Interviewer: The target is a ferrous iron transporter FeoA-like domain-containing protein from unclassified Candidatus Omnitrophota: MFGRCYERRHHRYCGRLPQAVLALSELNVKDRGIIAYLHSEDTGQMQKLMSIGVLPGLPIVLLQRSPSYVFAMGYSQFAIDKQLAGAIYVRIAN

The starting binder is an 85-residue minibinder: SAEEQRRVFLRLLKQWFDSMAKYMEEKEEIIKFVDEIQRSGLSVKEMIKAVKEFIQKLPPNPRRELLYNKENLILYMKMKFGSIQ

Co-folded model of the target and the binder:
């Protein structure tokens, strides 16, 4: 289904081909999506992300890439480095 | 409060499992489990135990999202609720 919208159970869906999952560090400014999963071999990074509330299923918007990665989740904004941003995988919304 | 914690936990649980169900052959079992746990009246401690047992029964799945969401959920429960094993 290419770019079509449809309604199901009080929700409107814009269905399309499989959506990309990219690290937050690879998004463009103003890209948005849903956090798909977190992954890092550094347990400290994982714990830090979860402690500030970065969790699978939450909506996210990238606001800035330089000098640090700034993103929004709801009304909160967070500034993190590239390595930490690379641990947040986002399913891109169109 | 305990009621607020339960509500937040159930919302996150549903989001995680709805995402997982999209990619699994066991999607009907997953959806059924989420529905049952939401209606159960269980405490957060009891729900965490039930969720751990359910995750352990699911077959292995190599998809990155499924693999990491399972690990992420376990880590989240450990961090947020502490000593529950």

Where do they meet?

Designer: Binder helix 4 lies across the target's strand residues Ala36, Tyr37 and Leu38, its loop residues His39, Leu55 and Pro56, and a helix bearing Gln47, Met50 and Ser51. Binder helix 1 reaches target Pro56, Gly57 and Arg91. All structures and outcomes here are computed, and none is measured. Each mutant is built on and compared with the best design so far, the template.

Interviewer: Is predicted binding worse or better with p.Tyr23Phe/p.Val51Ile?

Designer: Far worse, with no reliable placement on the target. Binder Tyr23 rests against target Arg91 and hydrogen-bonds to it, and phenylalanine lacks its hydroxyl. Binder Val51 makes no consistent contact, but this pair cannot separate the two changes.

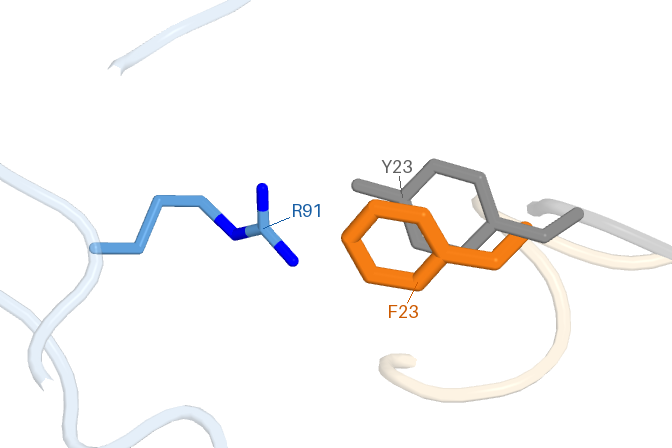
Binder p.Tyr23Phe overlaid on the template's pose near target Arg91, with the old side chain gray, the new orange and the target blue. In every panel, a dashed line is a polar contact in that particular model; the text goes by what most predictions agree on, which may be fewer bonds.

Interviewer: Does p.Asn72Pro leave modelled binding intact?

Designer: No, it impairs it severely, leaving no convincing complex. Binder Asn72 hydrogen-bonds to the target's Leu38 backbone and nestles against Leu38, Met50 and Pro56. Proline cannot make that bond and may distort helix 4.

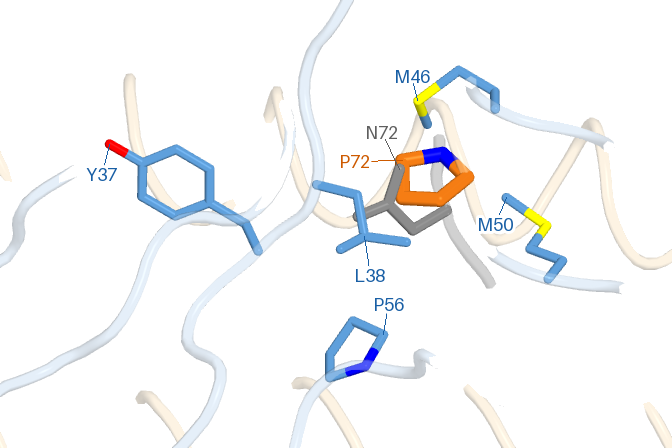
Binder p.Asn72Pro among target Tyr37, Leu38, Met50 and Pro56.

Interviewer: Does computed binding rise after p.Met79Phe?

Designer: No, it falls sharply, and the binder's position becomes uncertain. Its flexible Met79 fits against target Gln47, Met50 and Ser51, where a rigid ring may be too bulky.

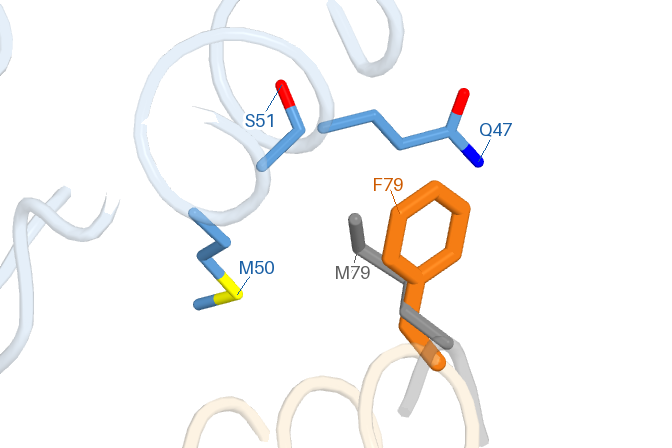
Binder p.Met79Phe overlaid on the template's pose near target Gln47, Met50 and Ser51.

Interviewer: What does p.Met20Ala/p.Tyr23Phe do to predicted engagement?

Designer: It probably becomes much weaker, with no dependable docking. Binder Met20 has no regular target contact, while position 23 again loses its hydroxyl beside target Arg91. That shared loss is suspect, though neither pair isolates it.

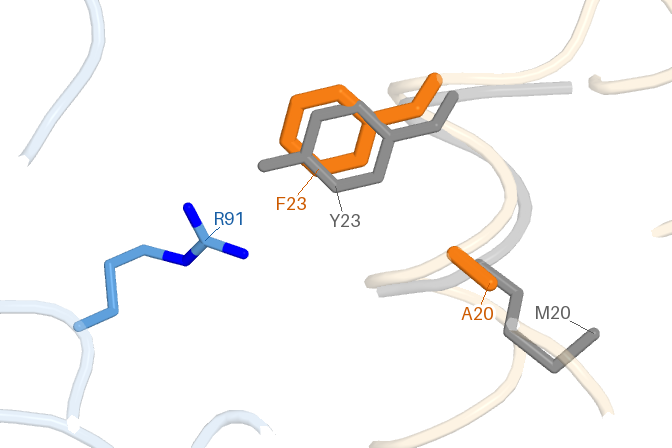
Binder p.Met20Ala/p.Tyr23Phe overlaid on the template's pose near target Arg91.

Interviewer: Is modelled binding worse or better with p.Tyr23Glu?

Designer: Far worse, and no clear arrangement emerges. Glutamate could in principle pair with target Arg91, but charge apparently cannot replace the tyrosine's ring packing and hydrogen bond.

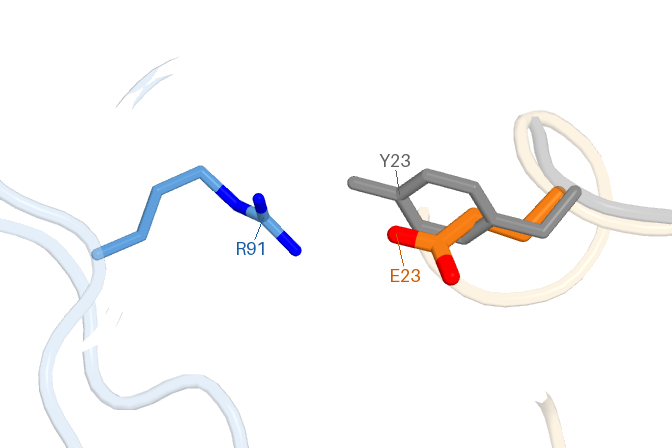
Binder p.Tyr23Glu overlaid on the template's pose near target Arg91.

Interviewer: Does p.Leu12Ala leave predicted binding intact?

Designer: No, it damages it badly, leaving the docking unresolved. Binder Leu12 only grazes target Leu55 and Leu58, so contacts hardly explain this. Its bulk may support the binder's own fold.

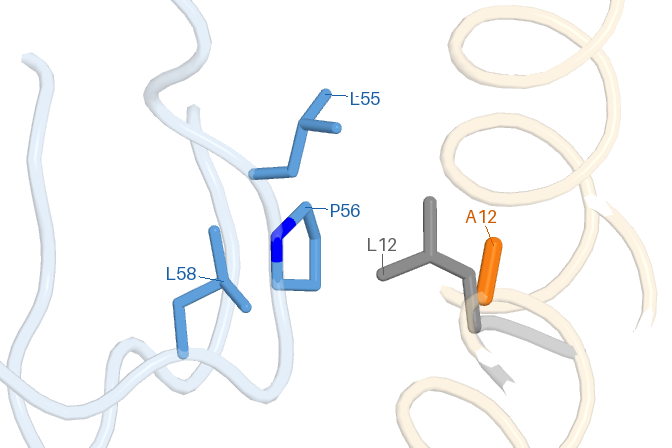
Binder p.Leu12Ala overlaid on the template's pose near target Leu55, Pro56 and Leu58.

Interviewer: Is binding expected to rise after p.Gln5Glu?

Designer: No, it stays about flat. Neither side chain holds a target contact. Elsewhere, binder Tyr68 loses its hydrogen bond to target His39, suggesting that bond matters little. The starting design remains the template.

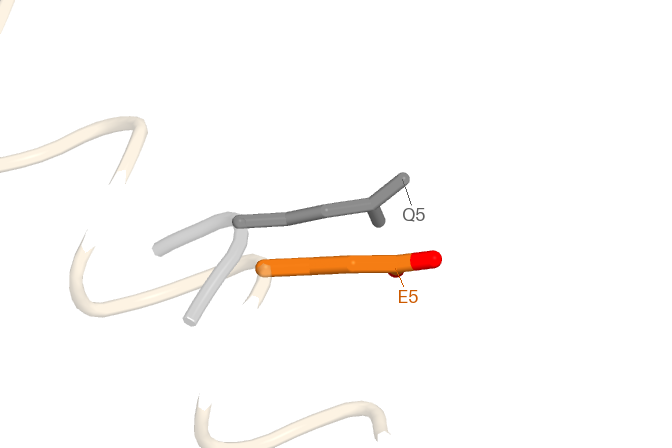
Binder p.Gln5Glu, with no target residue close enough to draw.

Interviewer: What is the prediction for p.Glu65Trp/p.Met79Gln?

Designer: Probably much weaker engagement, without a credible complex. Binder Glu65 lies against target Tyr37 and forms a salt bridge with target Arg91, which tryptophan cannot do. Glutamine at 79 brings a polar amide toward target Met50. Either change could be responsible.

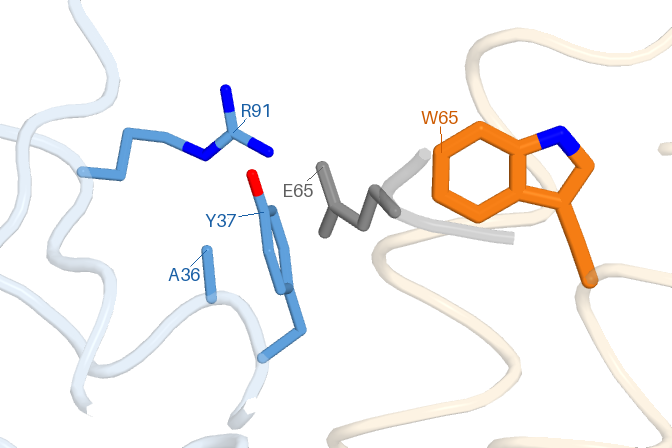
Binder p.Glu65Trp overlaid on the template's pose near target Ala36, Tyr37 and Arg91.

Interviewer: Is computed binding worse or better with p.Glu65Lys?

Designer: Far worse, and the binder cannot be placed reliably. Lysine puts a positive charge beside target Arg91, plausibly turning attraction into repulsion.

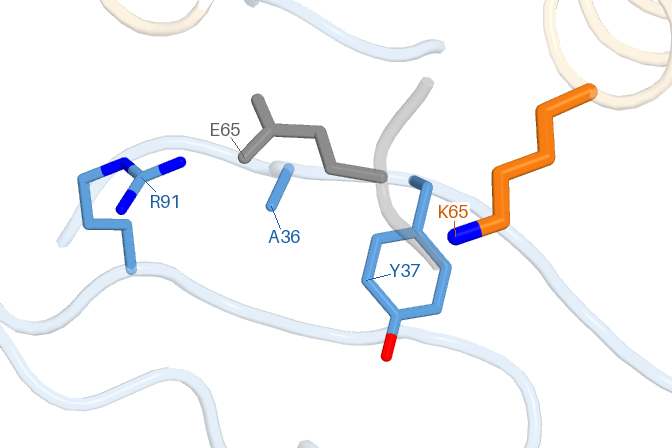
Binder p.Glu65Lys overlaid on the template's pose near target Ala36, Tyr37 and Arg91.

Interviewer: Does predicted binding hold with p.Trp16Phe/p.Tyr68Trp?

Designer: No, it suffers heavily, with no trustworthy fit. Binder Trp16 covers target Pro56, while binder Tyr68 leans on target Tyr37 and His39. Shrinking one ring may leave a gap and enlarging the other may crowd, but their effects are entangled.

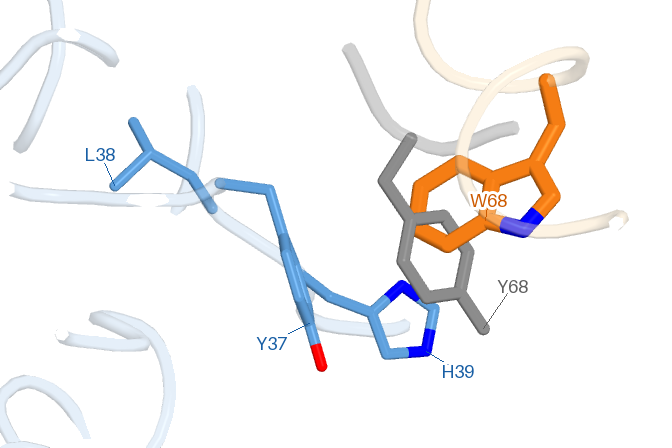
Binder p.Tyr68Trp overlaid on the template's pose near target Tyr37, Leu38 and His39.

Interviewer: Does modelled binding rise after p.Asn69Tyr?

Designer: Yes, greatly. Tyrosine keeps asparagine's hydrogen bond to the target's Ala36 backbone and adds packing against Ala36 and Tyr37. Binder Tyr23 now reaches target Gln19, and binder Leu75 reaches target Thr43 and Met46. The broader packing seems to outweigh the hydrogen bonds lost from binder Tyr23 and Tyr68 to target Arg91 and His39. This mutant becomes the template.

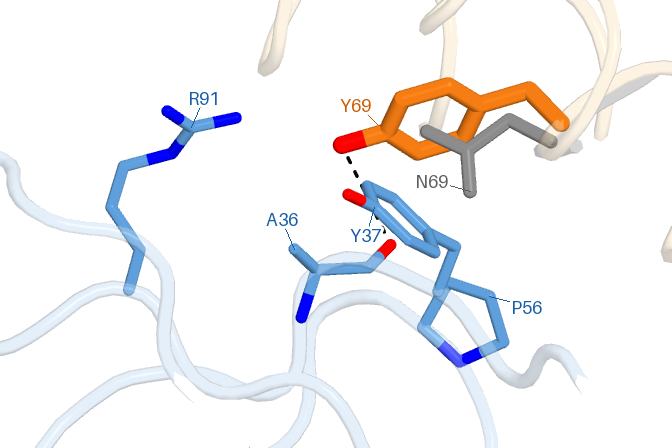
Binder p.Asn69Tyr among target Ala36, Tyr37, Pro56 and Arg91.

Interviewer: What consequence is expected from p.Tyr68Asp?

Designer: Probably much weaker engagement. Aspartate still touches target Tyr37 and His39, even hydrogen-bonding to the histidine. But the binder shifts, and its Tyr69 comes off target Tyr37. The ring at 68 may help seat the helix.

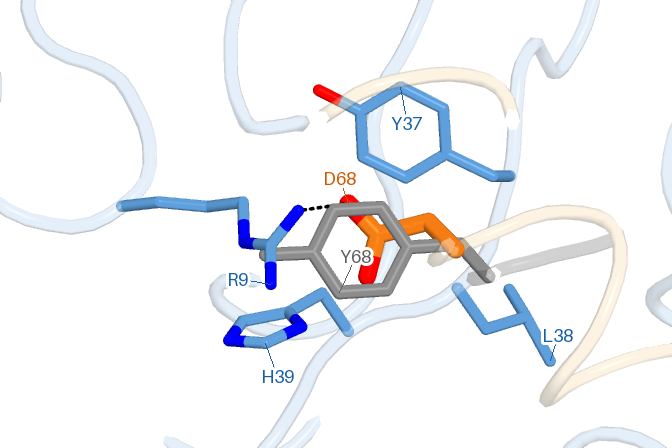
Binder p.Tyr68Asp near target Arg9, Tyr37, Leu38 and His39.

Interviewer: Is predicted binding worse or better with p.Asn72Ile?

Designer: Far worse, with no well-defined complex. Isoleucine might suit the greasy surroundings, but like proline it lacks an amide side chain to bond with the target's Leu38 backbone. That bond looks like an anchor.

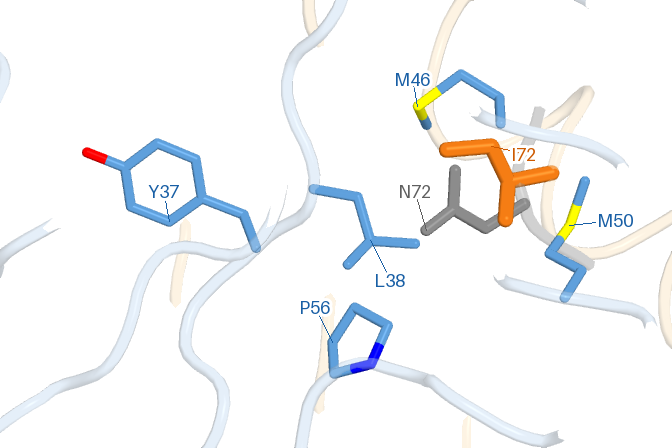
Binder p.Asn72Ile among target Tyr37, Leu38, Met50 and Pro56.

Interviewer: Does p.Tyr76Leu leave computed binding intact?

Designer: Yes, essentially untouched. Leucine meets target Met50 and Leu55 just as tyrosine does, so a hydrophobic side chain without a ring seems sufficient. The template keeps Tyr76.

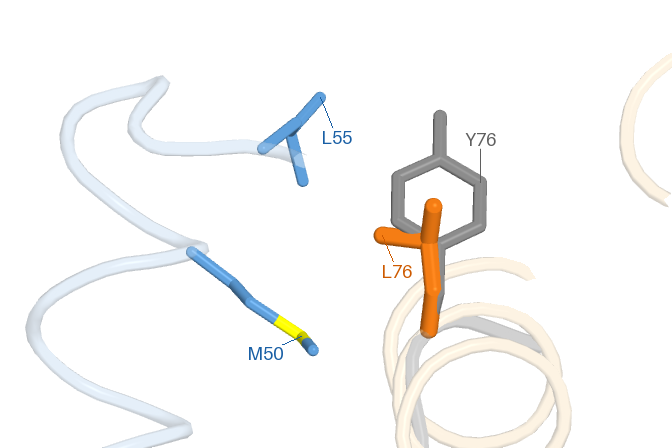
Binder p.Tyr76Leu beside target Met50 and Leu55.

Interviewer: Does predicted binding rise after p.Met20Ala/p.Lys70Leu?

Designer: Yes, it rises. Before and after, binder position 20 only brushes target Arg91, and 70 has no lasting target contact. Elsewhere, binder Tyr69 gains a hydrogen bond to target Arg91, and binder Asn72 meets target Tyr37. The helices may settle differently, though neither change can be credited alone. Both enter the template.

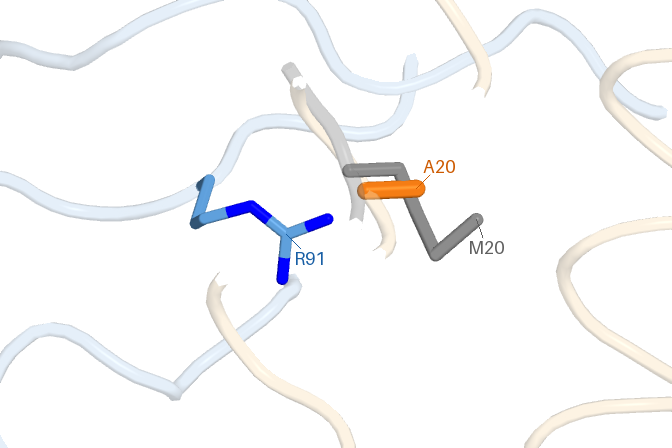
Binder p.Met20Ala near target Arg91.

Interviewer: How is p.Tyr69Phe predicted to affect engagement?

Designer: It probably weakens it. Phenylalanine still touches target Pro56, but loses the hydrogen bonds to target Ala36 and Arg91 and the packing against Ala36 and Tyr37. The hydroxyl appears to hold the ring against that strand, and Tyr69 stays.

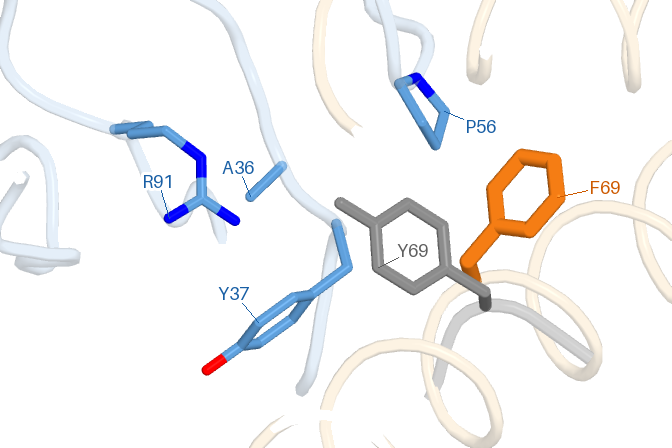
Binder p.Tyr69Phe among target Ala36, Tyr37, Pro56 and Arg91.

Interviewer: Is modelled binding worse or better with p.Glu65Gln?

Designer: Neither; it is about unchanged. Glutamine gives up the salt bridge and only skims target Tyr37 and Arg91. The bridge seems dispensable here, so lysine's earlier cost may reflect repulsion or a less forgiving template. Glu65 is retained.

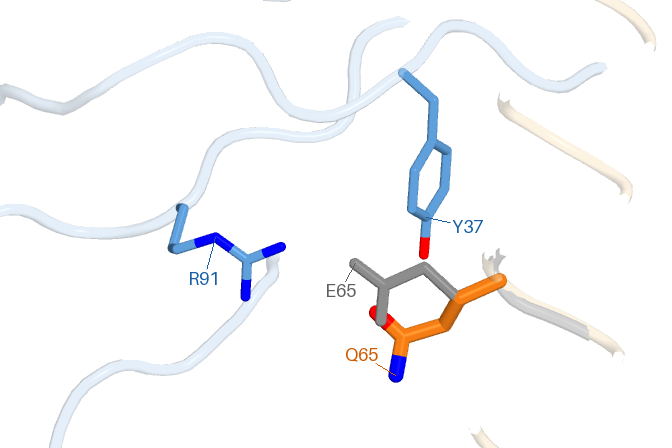
Binder p.Glu65Gln beside target Tyr37 and Arg91.

Interviewer: Does p.Tyr23Phe alone leave predicted binding intact?

Designer: Yes, much as it is, and the template keeps tyrosine. Both rings lie against target Gln19 and Arg91. Binder Tyr23 has no hydrogen bond to lose in this template, which may explain the contrast with the earlier pairs, although their other changes could also matter.

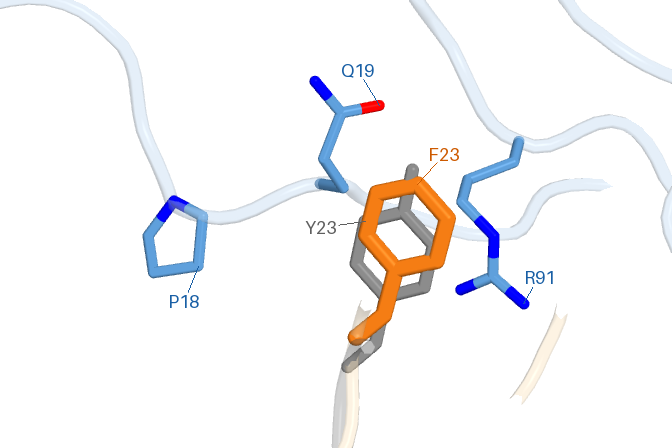
Binder p.Tyr23Phe near target Pro18, Gln19 and Arg91.

Interviewer: Which design ranks highest overall?

Designer: The one carrying p.Met20Ala/p.Asn69Tyr/p.Lys70Leu, predicted to bind far better than the start: SAEEQRRVFLRLLKQWFDSAAKYMEEKEEIIKFVDEIQRSGLSVKEMIKAVKEFIQKLPPNPRRELLYYLENLILYMKMKFGSIQ

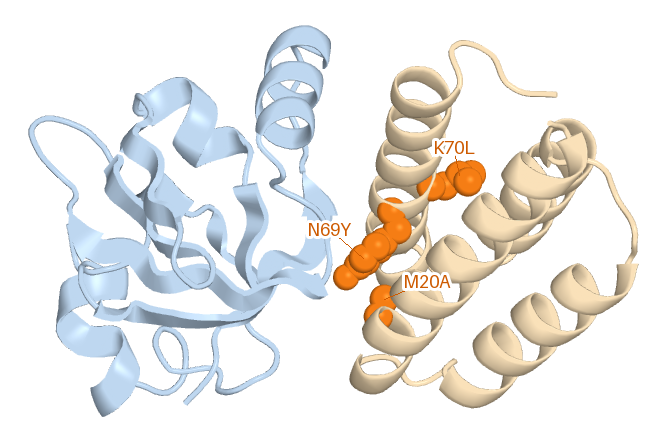
The final complex, with the target pale blue, the binder pale orange and the side chains from p.Met20Ala/p.Asn69Tyr/p.Lys70Leu as orange spheres.

Interviewer: What does this target want from a binder?

Designer: The predictions favor a helix that both packs against the target's strand and hydrogen-bonds to its backbone, with binder Tyr69 at target Ala36 and binder Asn72 at target Leu38. They favor Tyr68 alongside, and hydrophobic binder residues at 75, 76 and 79 around target Met50 and Leu55, with tyrosine or leucine at 76 and flexible methionine at 79.

Near target Arg91, they favor an aromatic ring at binder position 23 and, in the best design, accept glutamate or glutamine at 65. That design also keeps Trp16 over target Pro56 and benefits from Ala20 and Leu70 as a pair. In the binder, the predictions disfavor lysine at 65, an acid replacing the ring at 23 or 68, phenylalanine at 69 or 79, proline or isoleucine at 72, and trimming Leu12 to alanine, however little target it touches.